The target was ThiS, a small bacterial sulfur carrier protein involved in thiamine biosynthesis. Its sequence: MEIVVNGRPQAVPDESTLLDVLRSLSIDPSRVAIELNEEIVRKADWENTRLTSGARLEIVHFVGGGLR

The binding site on ThiS centered on two strands, one carrying Ala33 and Glu35 and the other Val60. Loop residues such as Arg31, Ile40 and Arg42 bordered them, and the site continued through Phe62 into a glycine-rich tail ending in Leu67 and Arg68.

The binder was a nanobody, which started as: QVQLQESGGGLVQAGGSLRLSCTTSGFTFRTKILSWFRQAPGEEREFVGAIVWQIGLTDYADSVEGRFTISRDNAKNTFYLQMNSLKTEDTAVYYCARTTRLSLYWGSPEFYDVWGQGTQVTVSS

Modelled complex:
Amino acid sequence: MEIVVNGRPQAVPDESTLLDVLRSLSIDPSRVAIELNEEIVRKADWENTRLTSGARLEIVHFVGGGLR
Amino acid sequence: QVQLQESGGGLVQAGGSLRLSCTTSGFTFRTKILSWFRQAPGEEREFVGAIVWQIGLTDYADSVEGRFTISRDNAKNTFYLQMNSLKTEDTAVYYCARTTRLSLYWGSPEFYDVWGQGTQVTVSS
């Protein structure tokens, strides 16, 4: 299935969870905020959050005071 | 309409502590990031710290890290700035602000669409 990650198309296996996608992208989970379809998903829920085709992910590393 | 109200400012000696509050009112469920900024006379508004409201993830400016702590009370629609080990350089008007967007620009004042009126913090030596 295809999802959108930070505005870019990404092919992922069917039945992928949010955590599966983070692992495939080699993203350090320690300091990230994640939106799925404009809603923030808690870290505790990542493993149990199943994605559907056309899902929109925004992944933001929350360090260093952001861009100015 | 969303409104923010700061409180808790005042005069405090260097080395002391102060806790600021920012109470939100109105339609708040779309809020993503709440932040503290400060402005000293003759200076531009400076980022102090931020919280991702729904998950509690925080970030701080280097100048305050280890001394200031942001926390929240969802039941009261309030978030706090606990300021410890205060220095005279911390003297400023402190503002809370919010945005409905999650992006890389949380340290920039232009990113925020709702601001409080500010509360004065004065640290004397």
């Amino acid at each position: 299935m295809e999802i959108v990650v930070n505005g870019r198309p990404q092919a992922v296996p069917d039945e992928s969870t949010l955590l599966d996608v983070l692992r495939s992208l080699s993203i350090d989970p320690s300091r990230v905020a994640i939106e799925l379809n404009e809603e923030i998903v808690r870290k505790a829920d990542w493993e149990n959050t199943r994605l559907t085709s056309g899902a929109r992910l925004e992944i933001v590393h929350f360090v260093g005071g952001g861009l100015r | 309409q969303v409104q923010l109200q700061e409180s808790g400012g005042g005069l405090v000696q260097a080395g002391g502590s102060l806790r600021l509050s920012c109470t939100t009112s109105g339609f708040t469920f779309r809020t993503k990031i709440l932040s503290w900024f400060r402005q000293a006379p003759g200076e531009e508004r400076e980022f102090v710290g931020a919280i991702v409201w729904q998950i509690g993830l925080t970030d701080y400016a280097d100048s305050v890290e280890g001394r200031f702590t942001i926390s929240r009370d969802n039941a009261k629609n309030t978030f706090y700035l606990q300021m410890n080990s205060l220095k005279t350089e911390d003297t400023a008007v402190y503002y809370c602000a919010r945005t409905t967007r999650l992006s890389l620009y949380w340290g920039s004042p232009e990113f925020y669409d709702v601001w409080g009126q500010g509360t004065q913090v004065t640290v004397s030596s």

Residues are numbered sequentially along each chain, not by an antibody scheme. All structures were modeled rather than measured, so every effect on binding should be read as a prediction.

In the starting model, Lys32 in the binder's CDR1 loop formed a salt bridge with target Glu35, CDR2 gathered around target Ala33 and Phe62, and CDR3 reached from the strands along the tail. Each design was made from, and compared with, the best one so far, called the reference. The starting nanobody was the first reference.

For L57I with L102V, the prediction amounted to a setback. In the reference, binder Leu57 in CDR2 rested against target Arg31, Val32 and Phe62, while binder Leu102 in CDR3 covered target Ala33, Glu35 and Val60. The design could not be placed reliably on ThiS, leaving its new contacts unknown. Both replacements branch closer to the backbone than leucine and may have fitted less well, but their effects could not be separated.

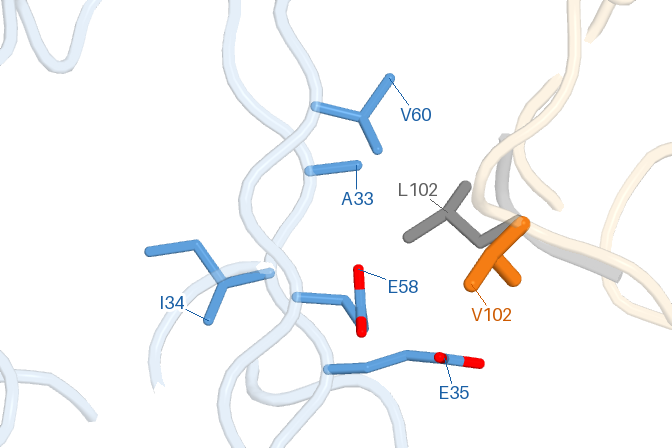
L102V laid onto the reference pose, with the old side chain in gray, the new one in orange and target residues including Ala33, Glu35 and Val60 in blue. Dashes in these pictures mark polar contacts in a single prediction; the description keeps to bonds found in a majority of the models.

Introducing S103L into CDR3 lowered the predicted affinity. Binder Ser103 had only grazed target Val60, and the leucine design had no dependable pose. A bigger hydrophobic side chain can turn a glancing contact into a useful one, but it needs room, which may have been lacking here.

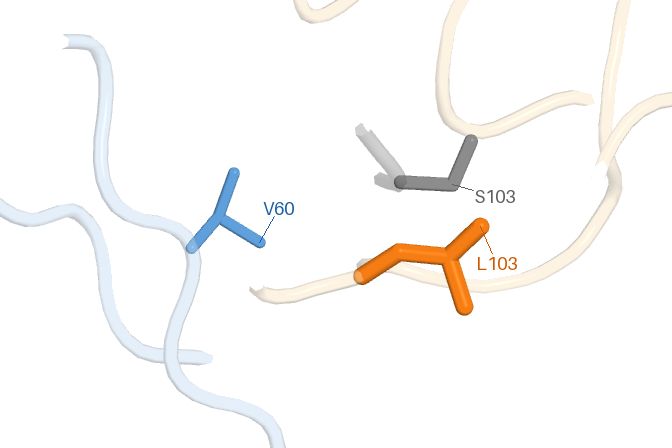
S103L beside target Val60.

With T58F in CDR2, the binder's modeled hold on the target was looser. Binder Thr58 had hydrogen-bonded through its backbone to target Arg31. Phenylalanine has the same backbone groups, so its ring perhaps disturbed the position of the loop, though the model was too uncertain to show this.

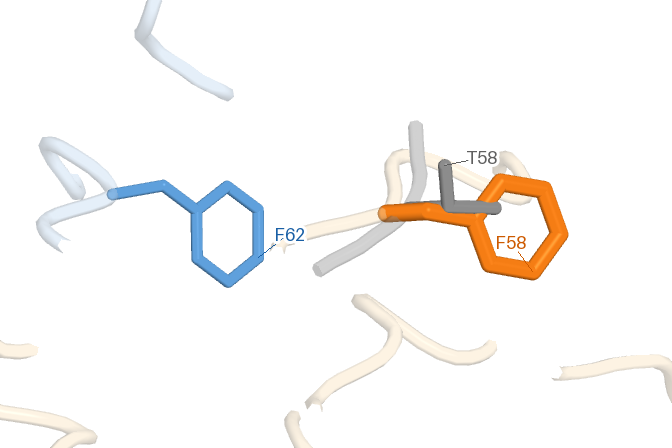
T58F with target Phe62.

If W106T was introduced, the computed result was weaker binding. Binder Trp106 in CDR3 had spread across target Val60, Phe62, Val63, Gly65 and Gly66, where the strand runs into the tail. No trustworthy complex emerged with threonine, which was probably too small to cover that surface.

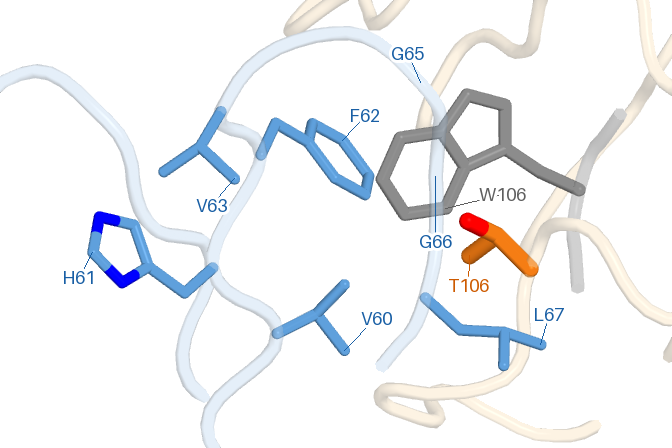
W106T among target Val60, Phe62, Val63, Gly65 and Gly66.

The L104W design showed reduced predicted binding. Binder Leu104 in CDR3 had lain against target Leu67, and their backbones had shared a hydrogen bond. The new arrangement was unresolved, but a bulky indole ring could have made that close approach difficult.

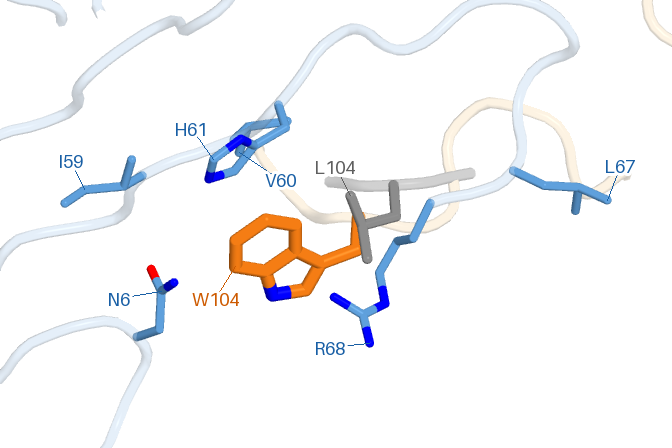
L104W with target residues including Val60, His61, Leu67 and Arg68.

When V52I and Y105F were put into the binder, predicted affinity fell. Binder Val52 in CDR2 had touched target Ala33 and Phe62, and binder Tyr105 in CDR3 had leaned on target Leu67. One mutation added a carbon and the other removed a hydroxyl. Without a reliable pose, the contacts did not explain the cost of this conservative pair.

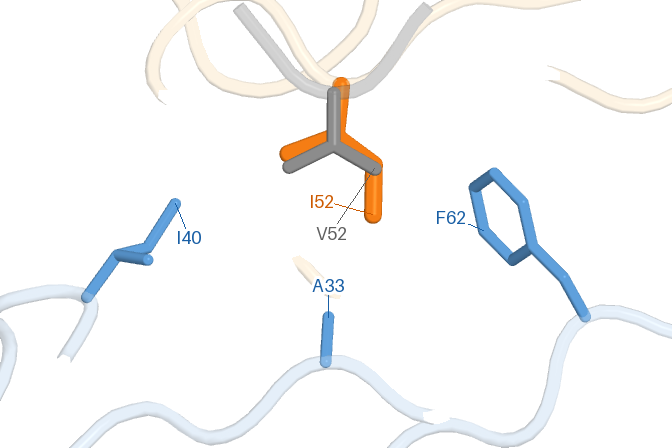
V52I near target Ala33, Ile40 and Phe62.

For L57D with L102Y, the computed verdict was a setback. The two binder leucines had offered nonpolar surface to target Phe62 and Val60, respectively, and the design found no convincing placement without them. A charge beside the phenyl ring, a large ring crowding the strands, or both could have been responsible.

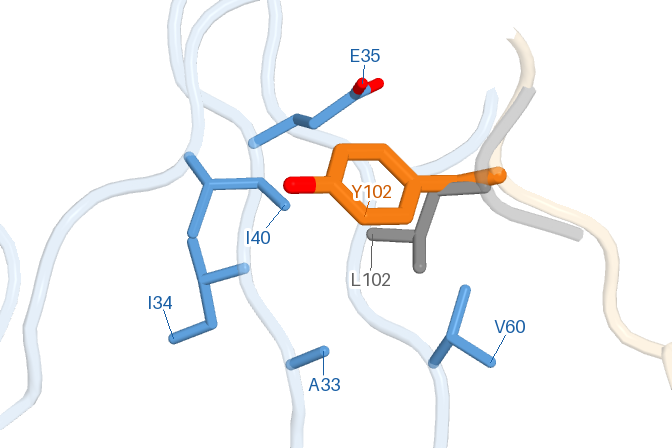
L102Y laid onto the reference pose, with target Ala33, Ile34, Glu35, Ile40 and Val60.

Introducing S103M reduced the binder's expected affinity. Methionine is more flexible than leucine, yet it too left the complex poorly defined. Both results suggested that binder position 103, despite its light touch on target Val60, was a poor place to add hydrophobic bulk.

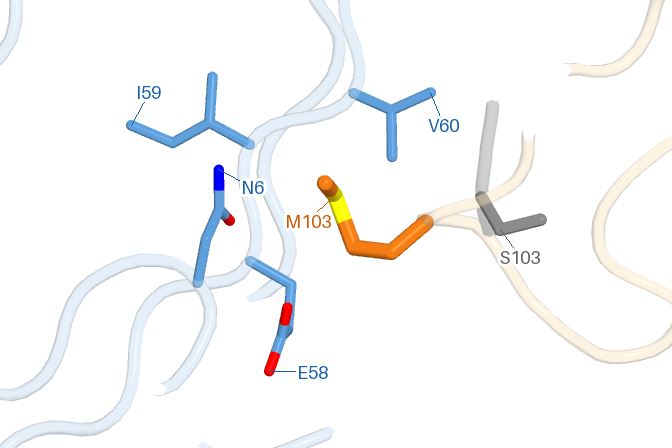
S103M with target Asn6, Glu58, Ile59 and Val60.

The effect of L104G on the binder's predicted hold was to loosen it. Glycine could in principle have kept the backbone hydrogen bond to target Leu67, but no clear pose supported that. Removing the side chain altogether may have cost packing and made CDR3 too mobile.

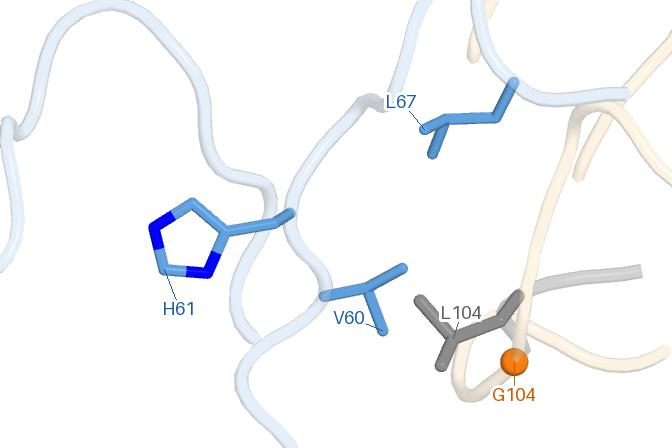
L104G near target Val60, His61 and Leu67.

Once Q54N was introduced into CDR2, modeled binding was looser. Binder Gln54 had lain against target Ile40 and made a backbone hydrogen bond to target Arg42. Asparagine carries the same amide on a shorter chain and may have fallen short of that isoleucine, although its position was uncertain. None of the mutations so far was carried forward.

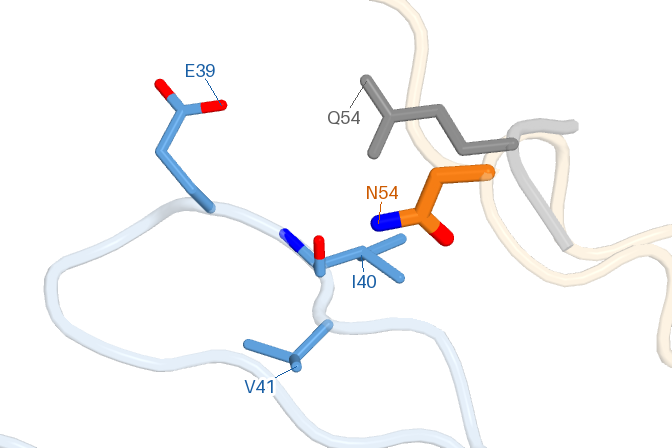
Q54N laid onto the reference pose, beside target Glu39, Ile40 and Val41.

The design combining W106Y and S108R in CDR3 showed greatly improved predicted binding. Binder Tyr106 kept the tryptophan's packing against target Val60, Phe62, Gly65 and Gly66, and added hydrogen bonds to the backbone of target Val63 and Gly66. Where binder Ser108 had only brushed the end of the tail, Arg108 hydrogen-bonded to the backbone of target Arg68. Binder Leu102 also gained contact with target Phe62.

A glycine-rich tail leaves its backbone exposed, which plausibly rewarded side chains able to bond to it. Neither mutation was tested alone, so the gain belonged to the pair, and both entered the new reference.

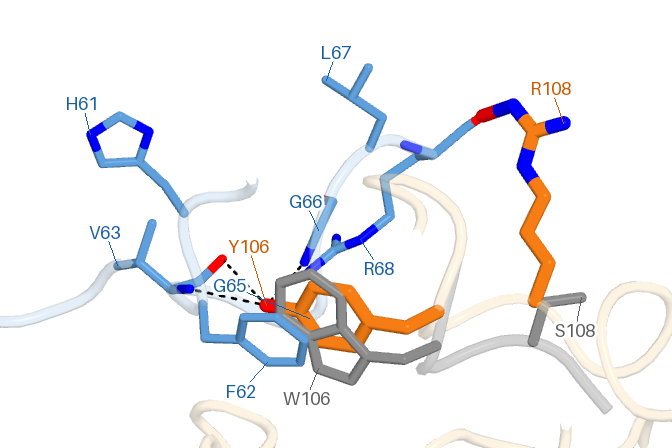
W106Y and S108R along target residues including Phe62, Val63, Gly66 and Arg68.

When I33R and L102Y went into this reference, computed affinity fell sharply. Binder Ile33 in CDR1 and Leu102 had both touched target Phe62, and the design had no credible pose. Arginine brought charge to a nonpolar contact, while tyrosine may have been too large for the space over the strands. Either could have done the damage, and neither was kept.

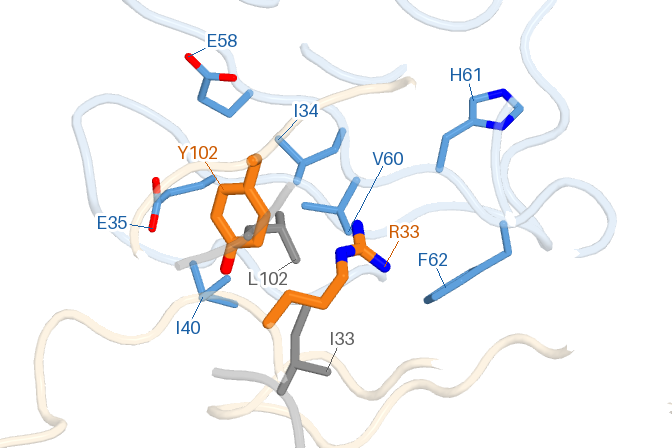
I33R and L102Y with target residues including Glu35, Val60 and Phe62.

For L104S, the prediction came out as an improvement. Binder Ser104 kept both the backbone hydrogen bond and the packing with target Leu67, while giving up a contact with target Val60 that leucine made in the current reference. The contacts alone did not explain the gain. Together with the tryptophan and glycine results on the earlier reference, it suggested that a small side chain suited this backbone pairing better than a bulky one or none. L104S was carried forward.

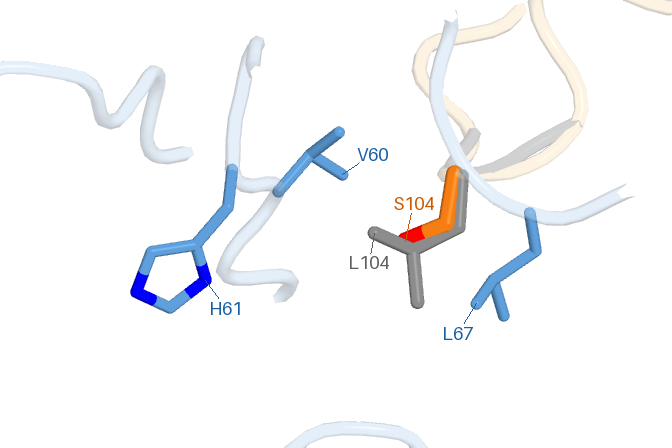
L104S beside target Val60, His61 and Leu67.

Introducing F111V into CDR3 raised the predicted affinity. Neither phenylalanine nor valine at this binder position made a lasting contact with ThiS, but binder Leu102 now also reached target Ile34. The effect was presumably indirect, perhaps through the way CDR3 settled against the strands. This design became the reference.

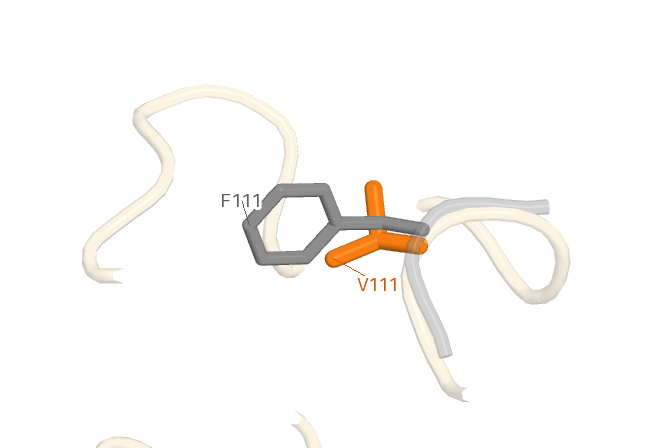
F111V, with no target residue close enough to be drawn.

With L57T, the binder's computed hold was looser. Binder Leu57 had spanned target Arg31, Val32, Ala33 and Phe62, whereas threonine reached only Arg31 and Phe62. The shorter, more polar side chain had lost touch with the strand, a likely reason for the decline. The reference kept its leucine.

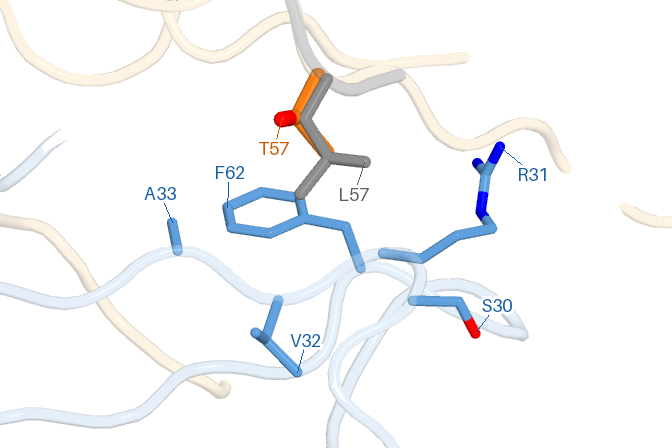
L57T with target Ser30, Arg31, Val32, Ala33 and Phe62.

If L102E was introduced, the prediction was much weaker binding. Binder Leu102 had lain across target Ala33, Ile34, Glu35, Val60 and Phe62, and the glutamate design could not be positioned with confidence. Its negative charge would probably have been buried against a largely nonpolar surface and repelled by target Glu35. The mutation was discarded.

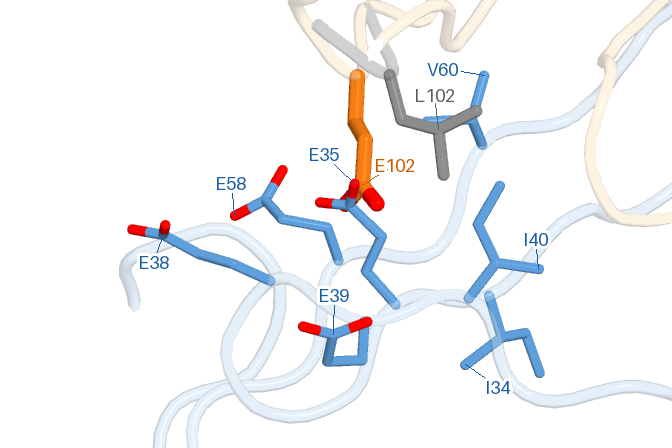
L102E laid onto the reference pose, among target residues including Glu35, Glu38, Glu58 and Val60.

The D59S design showed essentially unchanged predicted binding. Binder Asp59 in CDR2 had touched target Phe62 and Val63 and hydrogen-bonded to the backbone of Gly64 and Gly65. Serine stayed against target Phe62 and bonded to the backbone of Val63 and Gly64, while binder Tyr106 gained packing and a hydrogen bond with target Gly64. One polar network apparently stood in for another, suggesting that the charge was dispensable. The reference retained Asp59.

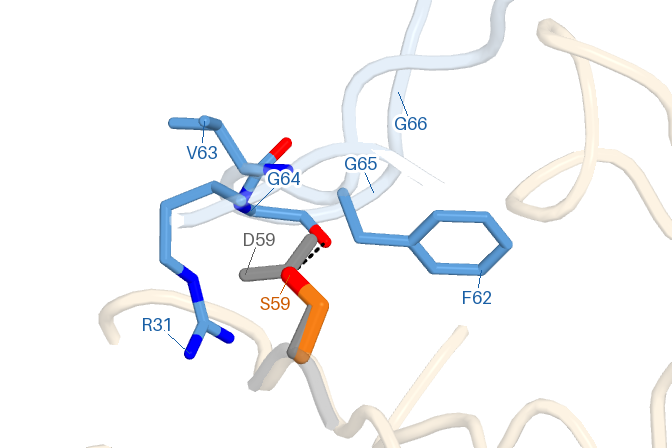
D59S with target Arg31 and the stretch from Phe62 to Gly66.

When L57G was put into the binder, modeled affinity dropped steeply. In place of leucine's broad contact, glycine scarcely reached target Phe62. Binder Ile33 also lost target Phe62, binder Ile55 lost target Ala33, and binder Thr58 lost its hydrogen bond to target Arg31, although binder Asp59 gained packing against target Gly64. Leucine therefore seemed to brace the surrounding interface, a role that threonine partly filled and glycine did not. The reference was unchanged.

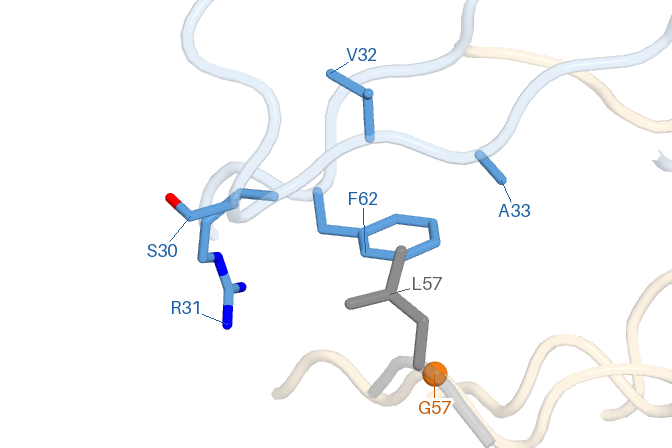
L57G with target Ser30, Arg31, Val32, Ala33 and Phe62.

The best design overall carried L104S, W106Y, S108R and F111V, all in CDR3, and was predicted to bind far better than the start, with a confidently modeled interface. Its sequence: QVQLQESGGGLVQAGGSLRLSCTTSGFTFRTKILSWFRQAPGEEREFVGAIVWQIGLTDYADSVEGRFTISRDNAKNTFYLQMNSLKTEDTAVYYCARTTRLSSYYGRPEVYDVWGQGTQVTVSS

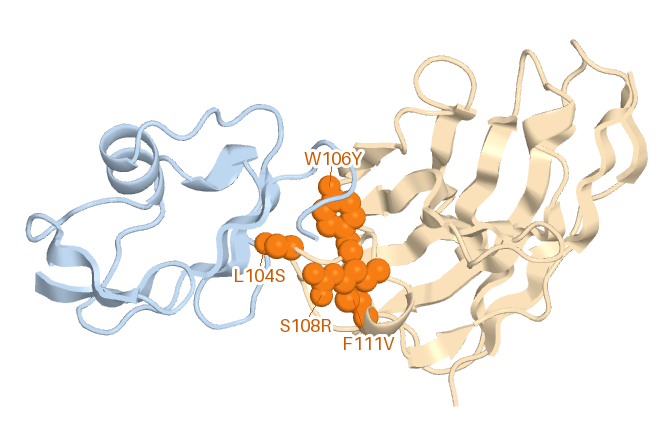
The whole final complex, with ThiS in pale blue, the nanobody in pale orange and the side chains that differ from the start as orange spheres.

Taken together, the predictions favored a binder that met the ThiS strands and Phe62 with medium-sized hydrophobic side chains. Binder Leu57 and Leu102 carried this patch, supported by Ile33 and Val52, and no design replacing either leucine did as well. At its edge, binder Lys32 paired with target Glu35, and binder Gln54 suited target Ile40 better than a shorter amide.

Along the target's tail, the predictions favored hydrogen bonds to the backbone. On the binder, that meant Tyr106 together with Arg108, aspartate or serine at 59, and backbone pairing through Ser104 and Gly107. Away from the interface, valine was preferred to phenylalanine at 111. The binder changes to avoid were shortening Leu57, putting negative charge at 102, adding hydrophobic bulk at 58, 103 or 104, placing glycine at 104, and trading the aromatic ring at 106 for a small side chain.